The binder in this run covered a helical surface of the mRNA interferase RelE/StbE from Bacillales, where hydrophobic side chains lie among positively charged and polar ones. It was a 126-residue nanobody, numbered here sequentially along its chain rather than by an antibody scheme. Every complex described was modeled, and every binding outcome is a prediction drawn from those models, not a measurement.

Target sequence: MKTLEDLQKIIIEKYGVELKFTEEVKKDLKAVNKGKRQSILLEILRRAKNGPLFKPDGVAESLHGSLTGFAKIKSKSLNVRIIYRPVNDVPIRMEIIAIGPRDKRKAYKLAMERLDRFFAEMDD

Starting nanobody: QVQLQESGGGLVQAGGSLRLSCAASGSFFIFQVMGWYRQAPGKEREFVAGINIDGSTDYADSVKGRFTISRDNAKNTVYLQMNSLKPEDTAVYYCAVLLVDLGRRLWERESEYDYWGQGTQVTVSS

A model of the two together, with the target as the first chain:
Amino acid sequence: MKTLEDLQKIIIEKYGVELKFTEEVKKDLKAVNKGKRQSILLEILRRAKNGPLFKPDGVAESLHGSLTGFAKIKSKSLNVRIIYRPVNDVPIRMEIIAIGPRDKRKAYKLAMERLDRFFAEMDD
Amino acid sequence: QVQLQESGGGLVQAGGSLRLSCAASGSFFIFQVMGWYRQAPGKEREFVAGINIDGSTDYADSVKGRFTISRDNAKNTVYLQMNSLKPEDTAVYYCAVLLVDLGRRLWERESEYDYWGQGTQVTVSS
Repeated sequence: MKTLEDLQKIIIEKYGVELKFTEEVKKDLKAVNKGKRQSILLEILRRAKNGPLFKPDGVAESLHGSLTGFAKIKSKSLNVRIIYRPVNDVPIRMEIIAIGPRDKRKAYKLAMERLDRFFAEMDD
Repeated sequence: QVQLQESGGGLVQAGGSLRLSCAASGSFFIFQVMGWYRQAPGKEREFVAGINIDGSTDYADSVKGRFTISRDNAKNTVYLQMNSLKPEDTAVYYCAVLLVDLGRRLWERESEYDYWGQGTQVTVSS
């Protein structure tokens, strides 16, 4: 998907952040209309610019339980939550696991259901 | 990647008008801020006008009432309508875009812009 490739290039070029998506997230993005997709990707860009790592190195806070080590981006206007793992490496990485409804139970359930596939895709 | 191309510059007599355009290509993003700067020979580059995605605008004092900035988000293009031109307006005009604005009015700071055009010459003869 050329749009995602363009975003990945911009984020690394401007903010030093490597952005990664699972195949499931790529499908989720293809399922929404172009306008909503653009807005979701801009929220990811905003987090990358603001600092995607956990405080104090960035602005994120860790989720709890089985999602410990993951962070969220929430948008009331888009009615979404974006769940990602920040990785403090060179370059810094943002690894997206789920884009789901703003309802945190639904978004977190989606992320938890994807954990095994996520680690298989992201950890070599 | 992102490329900005200004057009519409040229030679015009004092009191005349020009309309500059700047189209952004190579990206699907709608930029949060688009703006114009200018640089006269031997001077520092200076802010001329800026426009936010929500339509709010700001202008340098020297151009207020004479210049109007506008944008077309569907075309990813910013415009500068320059009326009542003066010899002092002679400069190379640059467009610039900012992907994300994290704070109010940071877009007035030249260092905040992510991409810059090549510039277009505007010459106002007396």

In the starting model, Phe28 of the binder's CDR1 rested against target Thr3 and Leu41 and made a backbone hydrogen bond with Gln38, while binder Phe29 met target Leu7, Leu42 and Leu45. From CDR3, Val100 lay against target Leu45, Arg46 and Lys49, and Leu102 against target Lys49 and Asn50. Binder Asp114 and Tyr115 both contacted target Lys14. Each step changed the running best, initially this design, and was compared with it.

## Step 1: Position 114

D114S, in CDR3, was predicted to bind far more weakly. Binder Asp114 had leaned on target Lys14 and shared a backbone hydrogen bond with it, whereas the serine variant could not be placed reliably on the target. A backbone bond needs no particular side chain, so the loss more likely reflected the removal of a negative charge beside a lysine. The change was dropped.

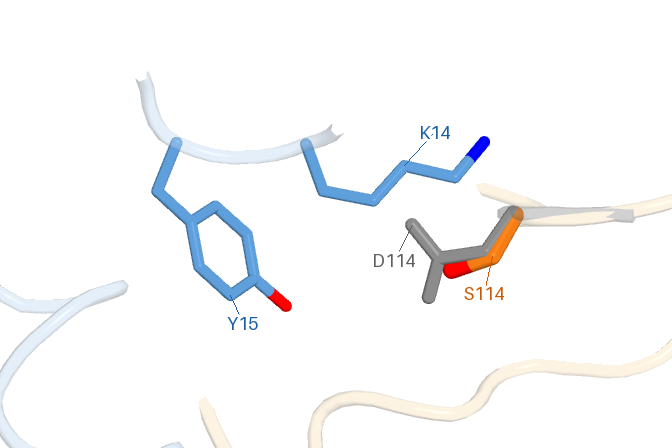
D114S laid onto the earlier design's pose near target Lys14 and Tyr15, with the old side chain in gray, the new one in orange and target residues in blue. Only one of the repeated predictions is pictured each time, with dashes for its possible hydrogen bonds; the discussion ignores those that don't recur across predictions.

## Step 2: Positions 26 and 27

With G26A + S27T, predicted binding was essentially unchanged. Neither CDR1 position made a lasting contact with the target before or after. Each change added only a methyl group, apparently where there was room for it but nothing to gain, and the starting design remained the running best.

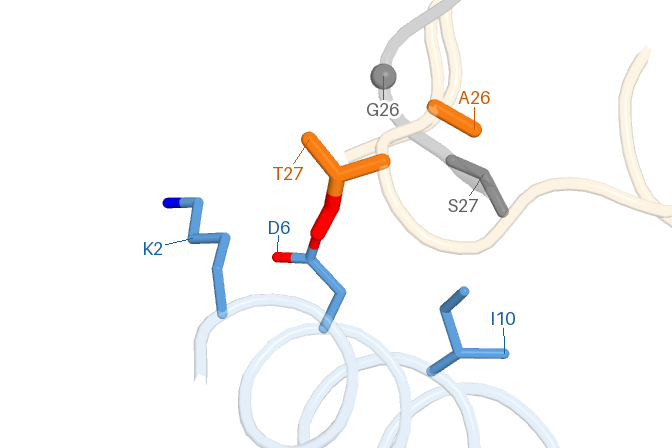
G26A + S27T, shown with target Lys2, Asp6 and Ile10.

## Step 3: Position 102

L102F underperformed in silico by a wide margin. Leu102 in CDR3 had fitted against target Lys49 and Asn50, but with phenylalanine the model found no convincing binding position. A leucine can nestle along the hydrocarbon stem of a lysine, and a larger, rigid ring may not have suited the same space. Leucine stayed.

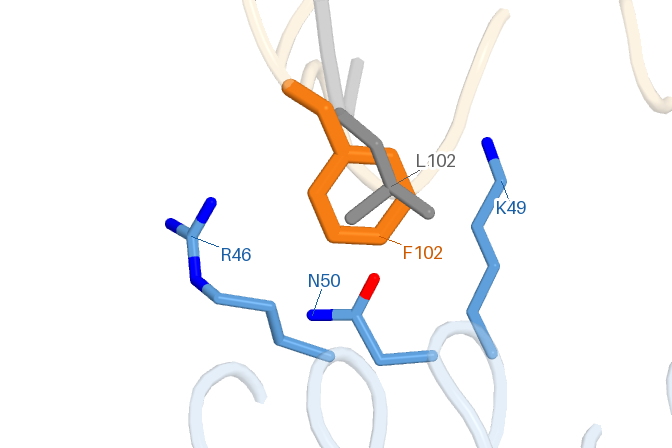
L102F beside target Arg46, Lys49 and Asn50.

## Step 4: Positions 28 and 108

F28I + E108Y was predicted to be neutral. In CDR1, Ile28 kept the contact with target Thr3 and the backbone hydrogen bond with Gln38, but exchanged Leu41 for Asp6. Position 108 in CDR3 did not consistently engage the target as either glutamate or tyrosine. The result suggested that position 28 did not require an aromatic ring, although the pair was not carried forward.

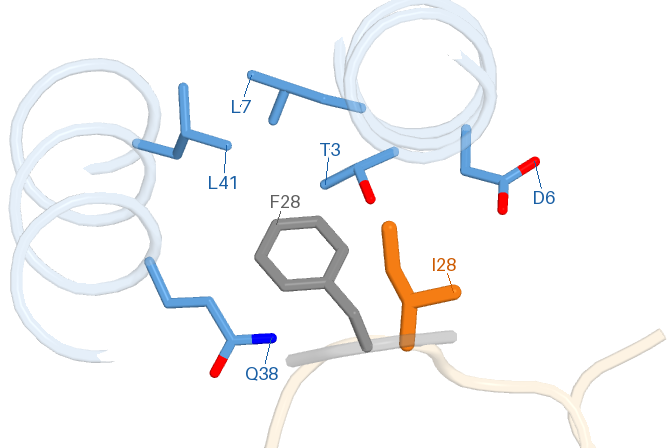
F28I among target Thr3, Asp6, Leu7, Gln38 and Leu41.

## Step 5: Position 115

Y115D scored far below the running best in the predictions. The binder's Tyr115 had lain against target Lys14, and without it the modeled complex became uncertain. An acid might seem a natural partner for lysine, but aspartate lacks the broad face that an aromatic ring offers to the lysine's stem and charged tip. That face was probably the more useful feature here, and tyrosine was retained.

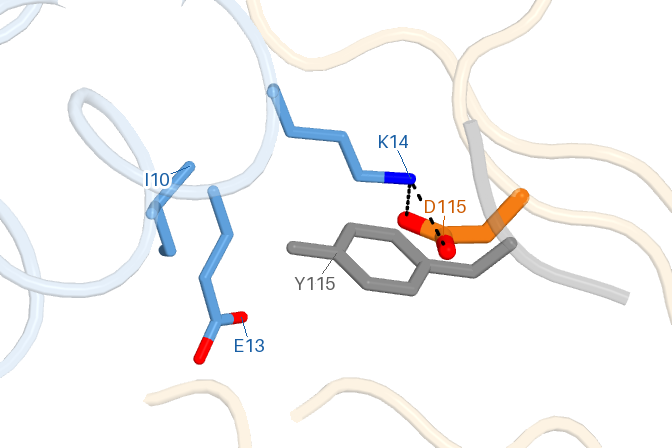
Y115D near target Ile10, Glu13 and Lys14.

## Step 6: Positions 28 and 115

F28T + Y115Q sharply reduced predicted binding. The binder gave up the Phe28 ring against target Thr3 and Leu41 and the Tyr115 ring against target Lys14, and no dependable arrangement emerged with the smaller polar replacements. Step 5 made the tyrosine a plausible cause, but the cost of threonine could not be separated out. Neither change was kept.

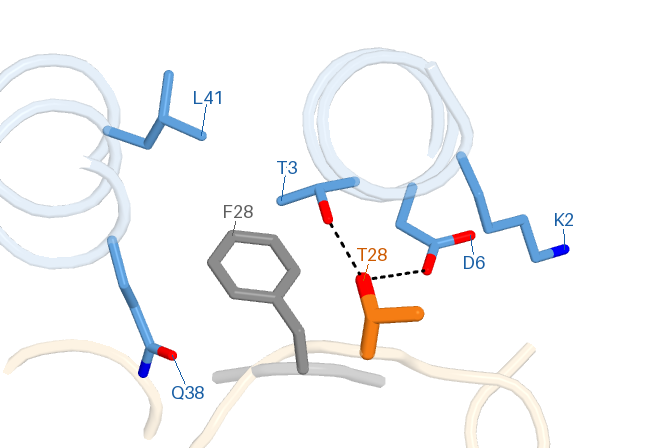
F28T with target Lys2, Thr3, Asp6, Gln38 and Leu41.

## Step 7: Position 98

L98W was predicted to be strongly deleterious. Leu98 in CDR3 had only grazed target Lys49, yet the tryptophan variant had no well-defined position on the target. Losing so light a contact was unlikely to explain this. The bulky indole may instead have crowded the interface or distorted the loop, and it was discarded.

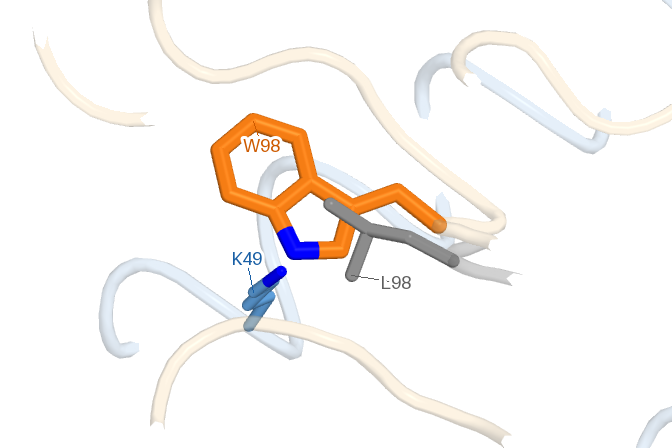
L98W next to target Lys49.

## Step 8: Positions 27 and 102

S27N + L102E was predicted to bind more weakly. Binder Ser27 had held no stable contact, while Leu102 had rested on target Lys49 and Asn50, and the variant's placement was unreliable. Any attraction between glutamate and the lysine apparently failed to make up for the lost leucine, though Asn27 may also have contributed. The starting design remained the running best.

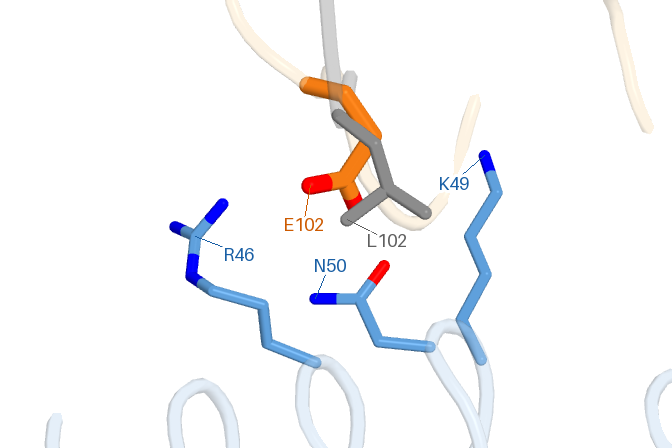
L102E near target Arg46, Lys49 and Asn50.

## Step 9: Positions 98 and 99

L98A + L99I greatly improved predicted binding. In CDR3, Ala98 still brushed target Lys49, and Ile99 extended leucine's light contacts with target Ile10 and Tyr15 to Leu42 and Leu45. Elsewhere, binder Phe28 reached target Asp6, binder Glu112 gained a backbone hydrogen bond with target Lys49, and binder Asp114 gained a hydrogen bond to target Tyr15.

These scattered gains suggested that less bulk at 98 and a beta-branched side chain at 99 let the loop settle more closely, which would also fit the tryptophan result. Neither change was tested alone, and the pair became the running best.

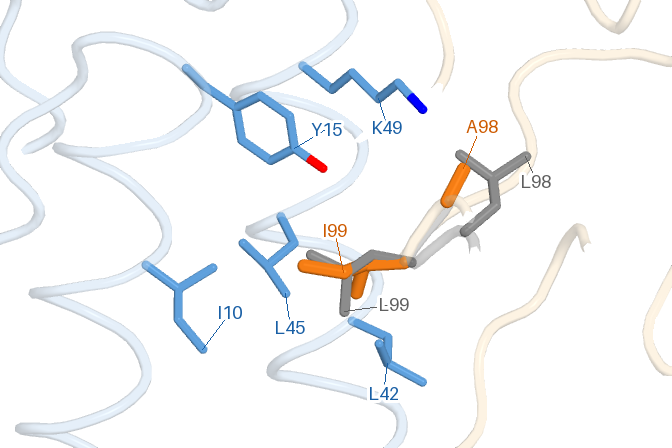
L98A + L99I with target Ile10, Tyr15, Leu42, Leu45 and Lys49.

## Step 10: Positions 99 and 115

I99R + Y115H fell far below the new running best in silico. Binder Ile99 had faced the largely hydrophobic patch of target Ile10, Tyr15, Leu42 and Leu45, and Tyr115 had covered target Lys14. The variant could not be positioned with confidence. Arginine brought a charge to a nonpolar patch bordered by basic residues, and histidine offered the lysine a smaller, more polar ring. Either could have been responsible, and both were dropped.

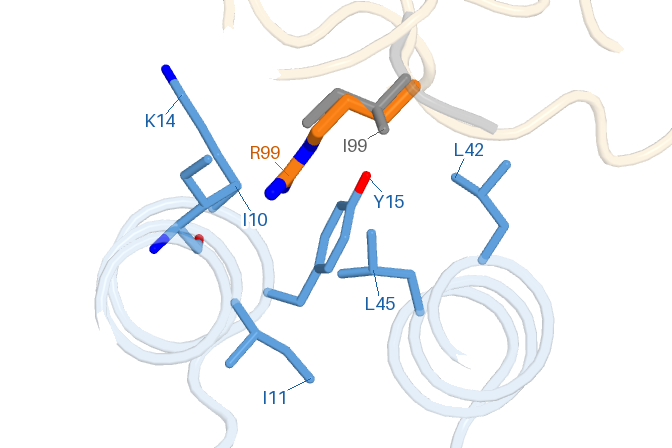
I99R laid onto the earlier design's pose, with target Ile10, Ile11, Lys14, Tyr15, Leu42 and Leu45.

## Step 11: Positions 101 and 102

Predicted binding was much reduced by D101R + L102V. In CDR3, Arg101 kept the backbone hydrogen bond with target Arg46, and Val102 still met target Lys49 and Asn50. Binder Asp114 even gained a salt bridge with Lys49, so the contacts did not explain the result. Replacing an acid with arginine beside Arg46 may have introduced repulsion, or the shorter valine may have fitted less snugly. The pair was not kept.

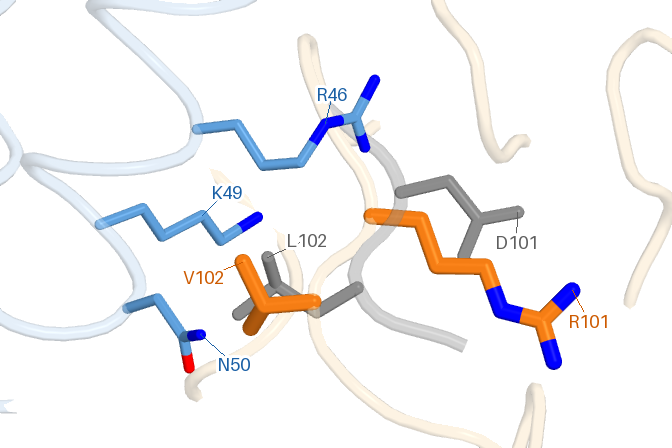
D101R + L102V alongside target Arg46, Lys49 and Asn50.

## Step 12: Positions 28 and 30

F28I + I30G outperformed the running best in silico. Ile28 contacted target Asp6, as phenylalanine had, and position 30 formed no persistent contact as either residue. The gains appeared elsewhere: binder Phe29 now pressed against target Leu41, and binder Ile99 sat more firmly on target Ile10 and Leu45.

Glycine may have given CDR1 the freedom to seat Phe29 better. F28I had been part of a neutral pair in step 4, but with a different partner and background, so the benefit could not be assigned to glycine alone. Both changes entered the running best.

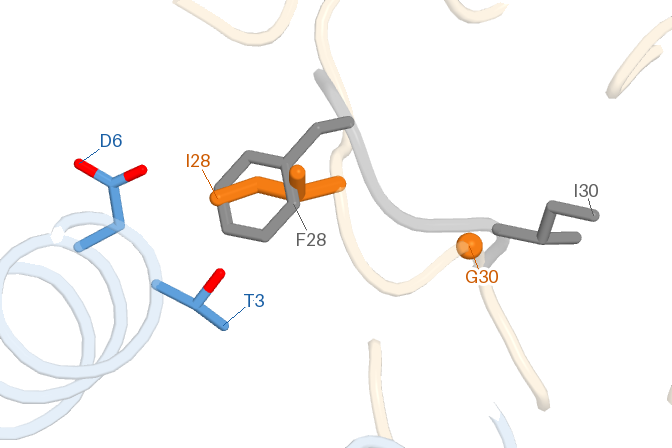
F28I + I30G near target Thr3 and Asp6.

## Step 13: Positions 29 and 99

F29M + I99F was predicted to bind much more weakly. Binder Phe29 had been surrounded by target Thr3, Leu7, Ile10, Gln38, Leu41 and Leu42, whereas methionine only skimmed Leu7, Leu42 and Leu45. Binder Phe99 preserved the contacts with target Ile10 and Leu45, and binder Ile28 picked up Ile10. The clearest loss was thus at position 29, where a slender, flexible chain seemed unable to fill the space a ring had occupied. Neither change was carried forward.

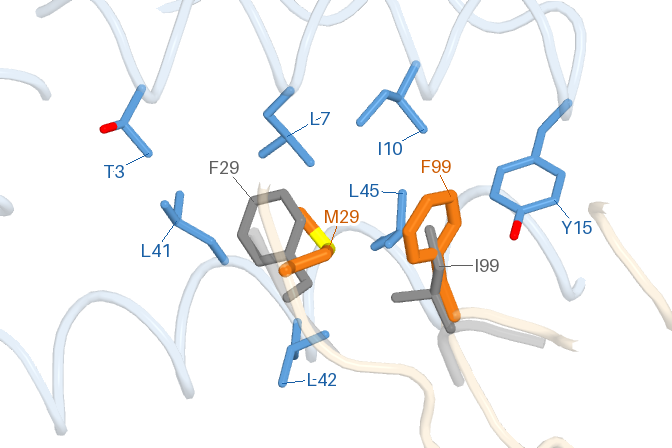
F29M + I99F among target Thr3, Leu7, Ile10, Tyr15, Leu41, Leu42 and Leu45.

## Step 14: Positions 28 and 99

I28Y + I99F underperformed in silico. Binder Tyr28 left target Asp6 for Thr3 and Gln38, forming a backbone hydrogen bond with the latter, while Phe99 again met target Ile10 and Leu45. These contacts offered no obvious reason for the decline, though the rings may have been too bulky for a close fit. The milder loss than in step 13, which shared I99F, was consistent with an added cost of removing Phe29. Both isoleucines stayed.

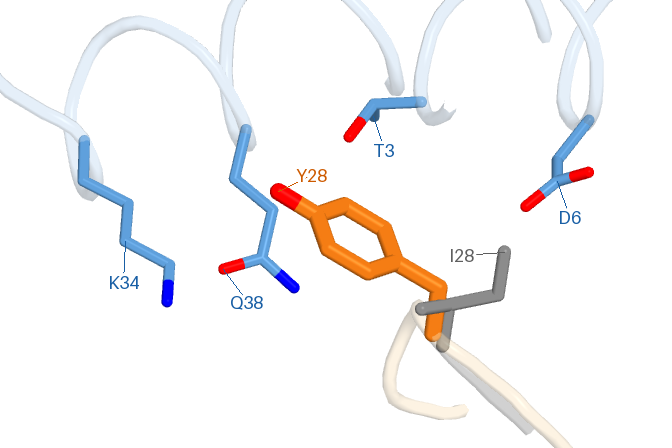
I28Y with target Thr3, Asp6, Lys34 and Gln38.

## Step 15: Position 32

Q32L was predicted to be highly deleterious. Gln32 in CDR1 had hydrogen-bonded to target Arg46, and the leucine variant found no trustworthy binding position. Leucine is similar in size but cannot accept a hydrogen bond, so the arginine probably lost a polar partner it needed. Glutamine was retained.

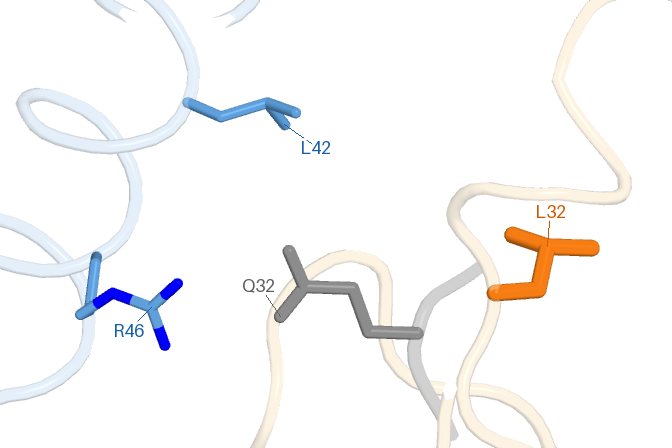
Q32L laid onto the earlier design's pose near target Leu42 and Arg46.

## Step 16: Position 114

D114E was predicted to bind more tightly. Binder Glu114 kept aspartate's contact and backbone hydrogen bond with target Lys14, as well as its hydrogen bond to Tyr15. It also lay against Tyr15 and formed a salt bridge with target Lys49. The extra methylene apparently let the same charge reach farther, which, together with the serine result, pointed to the value of an acid here. This variant became the running best.

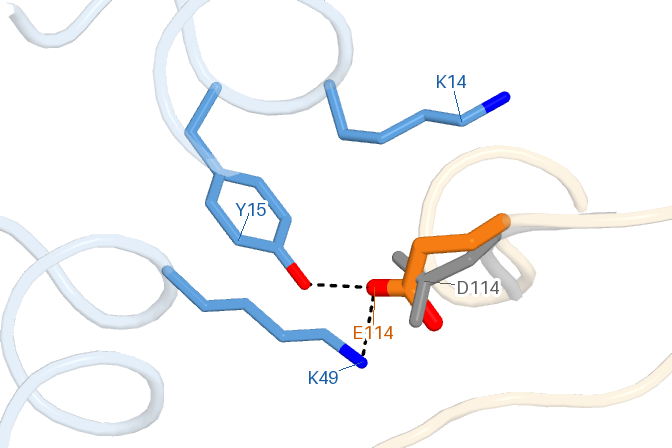
D114E with target Lys14, Tyr15 and Lys49.

## The final design and what the target favors

The best design overall carried F28I + I30G + L98A + L99I + D114E. It scored far above the starting nanobody in silico, and its interface was modeled with confidence.

Final nanobody: QVQLQESGGGLVQAGGSLRLSCAASGSIFGFQVMGWYRQAPGKEREFVAGINIDGSTDYADSVKGRFTISRDNAKNTVYLQMNSLKPEDTAVYYCAVAIVDLGRRLWERESEYEYWGQGTQVTVSS

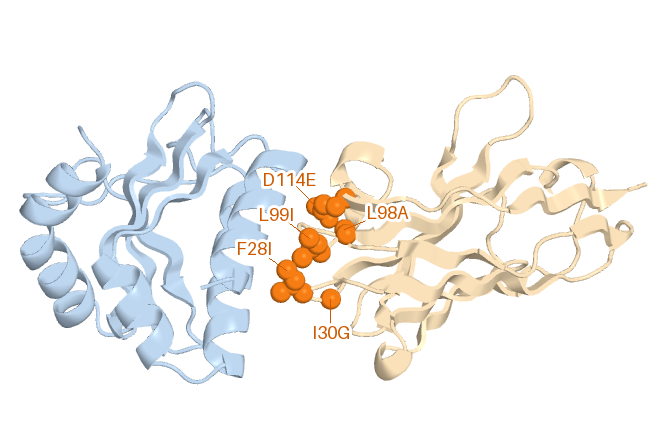
The whole final complex, with the target in pale blue, the binder in pale orange and the side chains that differ from the start as orange spheres.

The predictions favored a hydrophobic center, with binder Phe29 against target Leu7, Ile10, Leu41 and Leu42, and binder Ile99 and Val100 against target Leu45. Val100 was never varied. Compact neighbors appeared to suit this center: Ala98 came in with Ile99, and Ile28 with Gly30. Tryptophan at 98 was disfavored, as were combinations containing methionine at 29, or arginine or phenylalanine at 99.

Around that center, the models favored specific partners for the target's basic residues. Binder position 32 needed a hydrogen-bonding side chain such as glutamine for target Arg46, and position 114 did best with an acid long enough to reach target Lys49 while staying beside Lys14 and Tyr15. Backbone hydrogen bonds from binder positions 100, 101, 112 and 114 accompanied these contacts. Opposite charge alone was not enough, since Tyr115 against target Lys14 and Leu102 against target Lys49 and Asn50 were preferred to every variant that replaced them, acidic ones included. The predictions therefore favored keeping those two side chains, avoiding extra bulk at 98 and 102, and being wary of new positive charge near this already basic surface.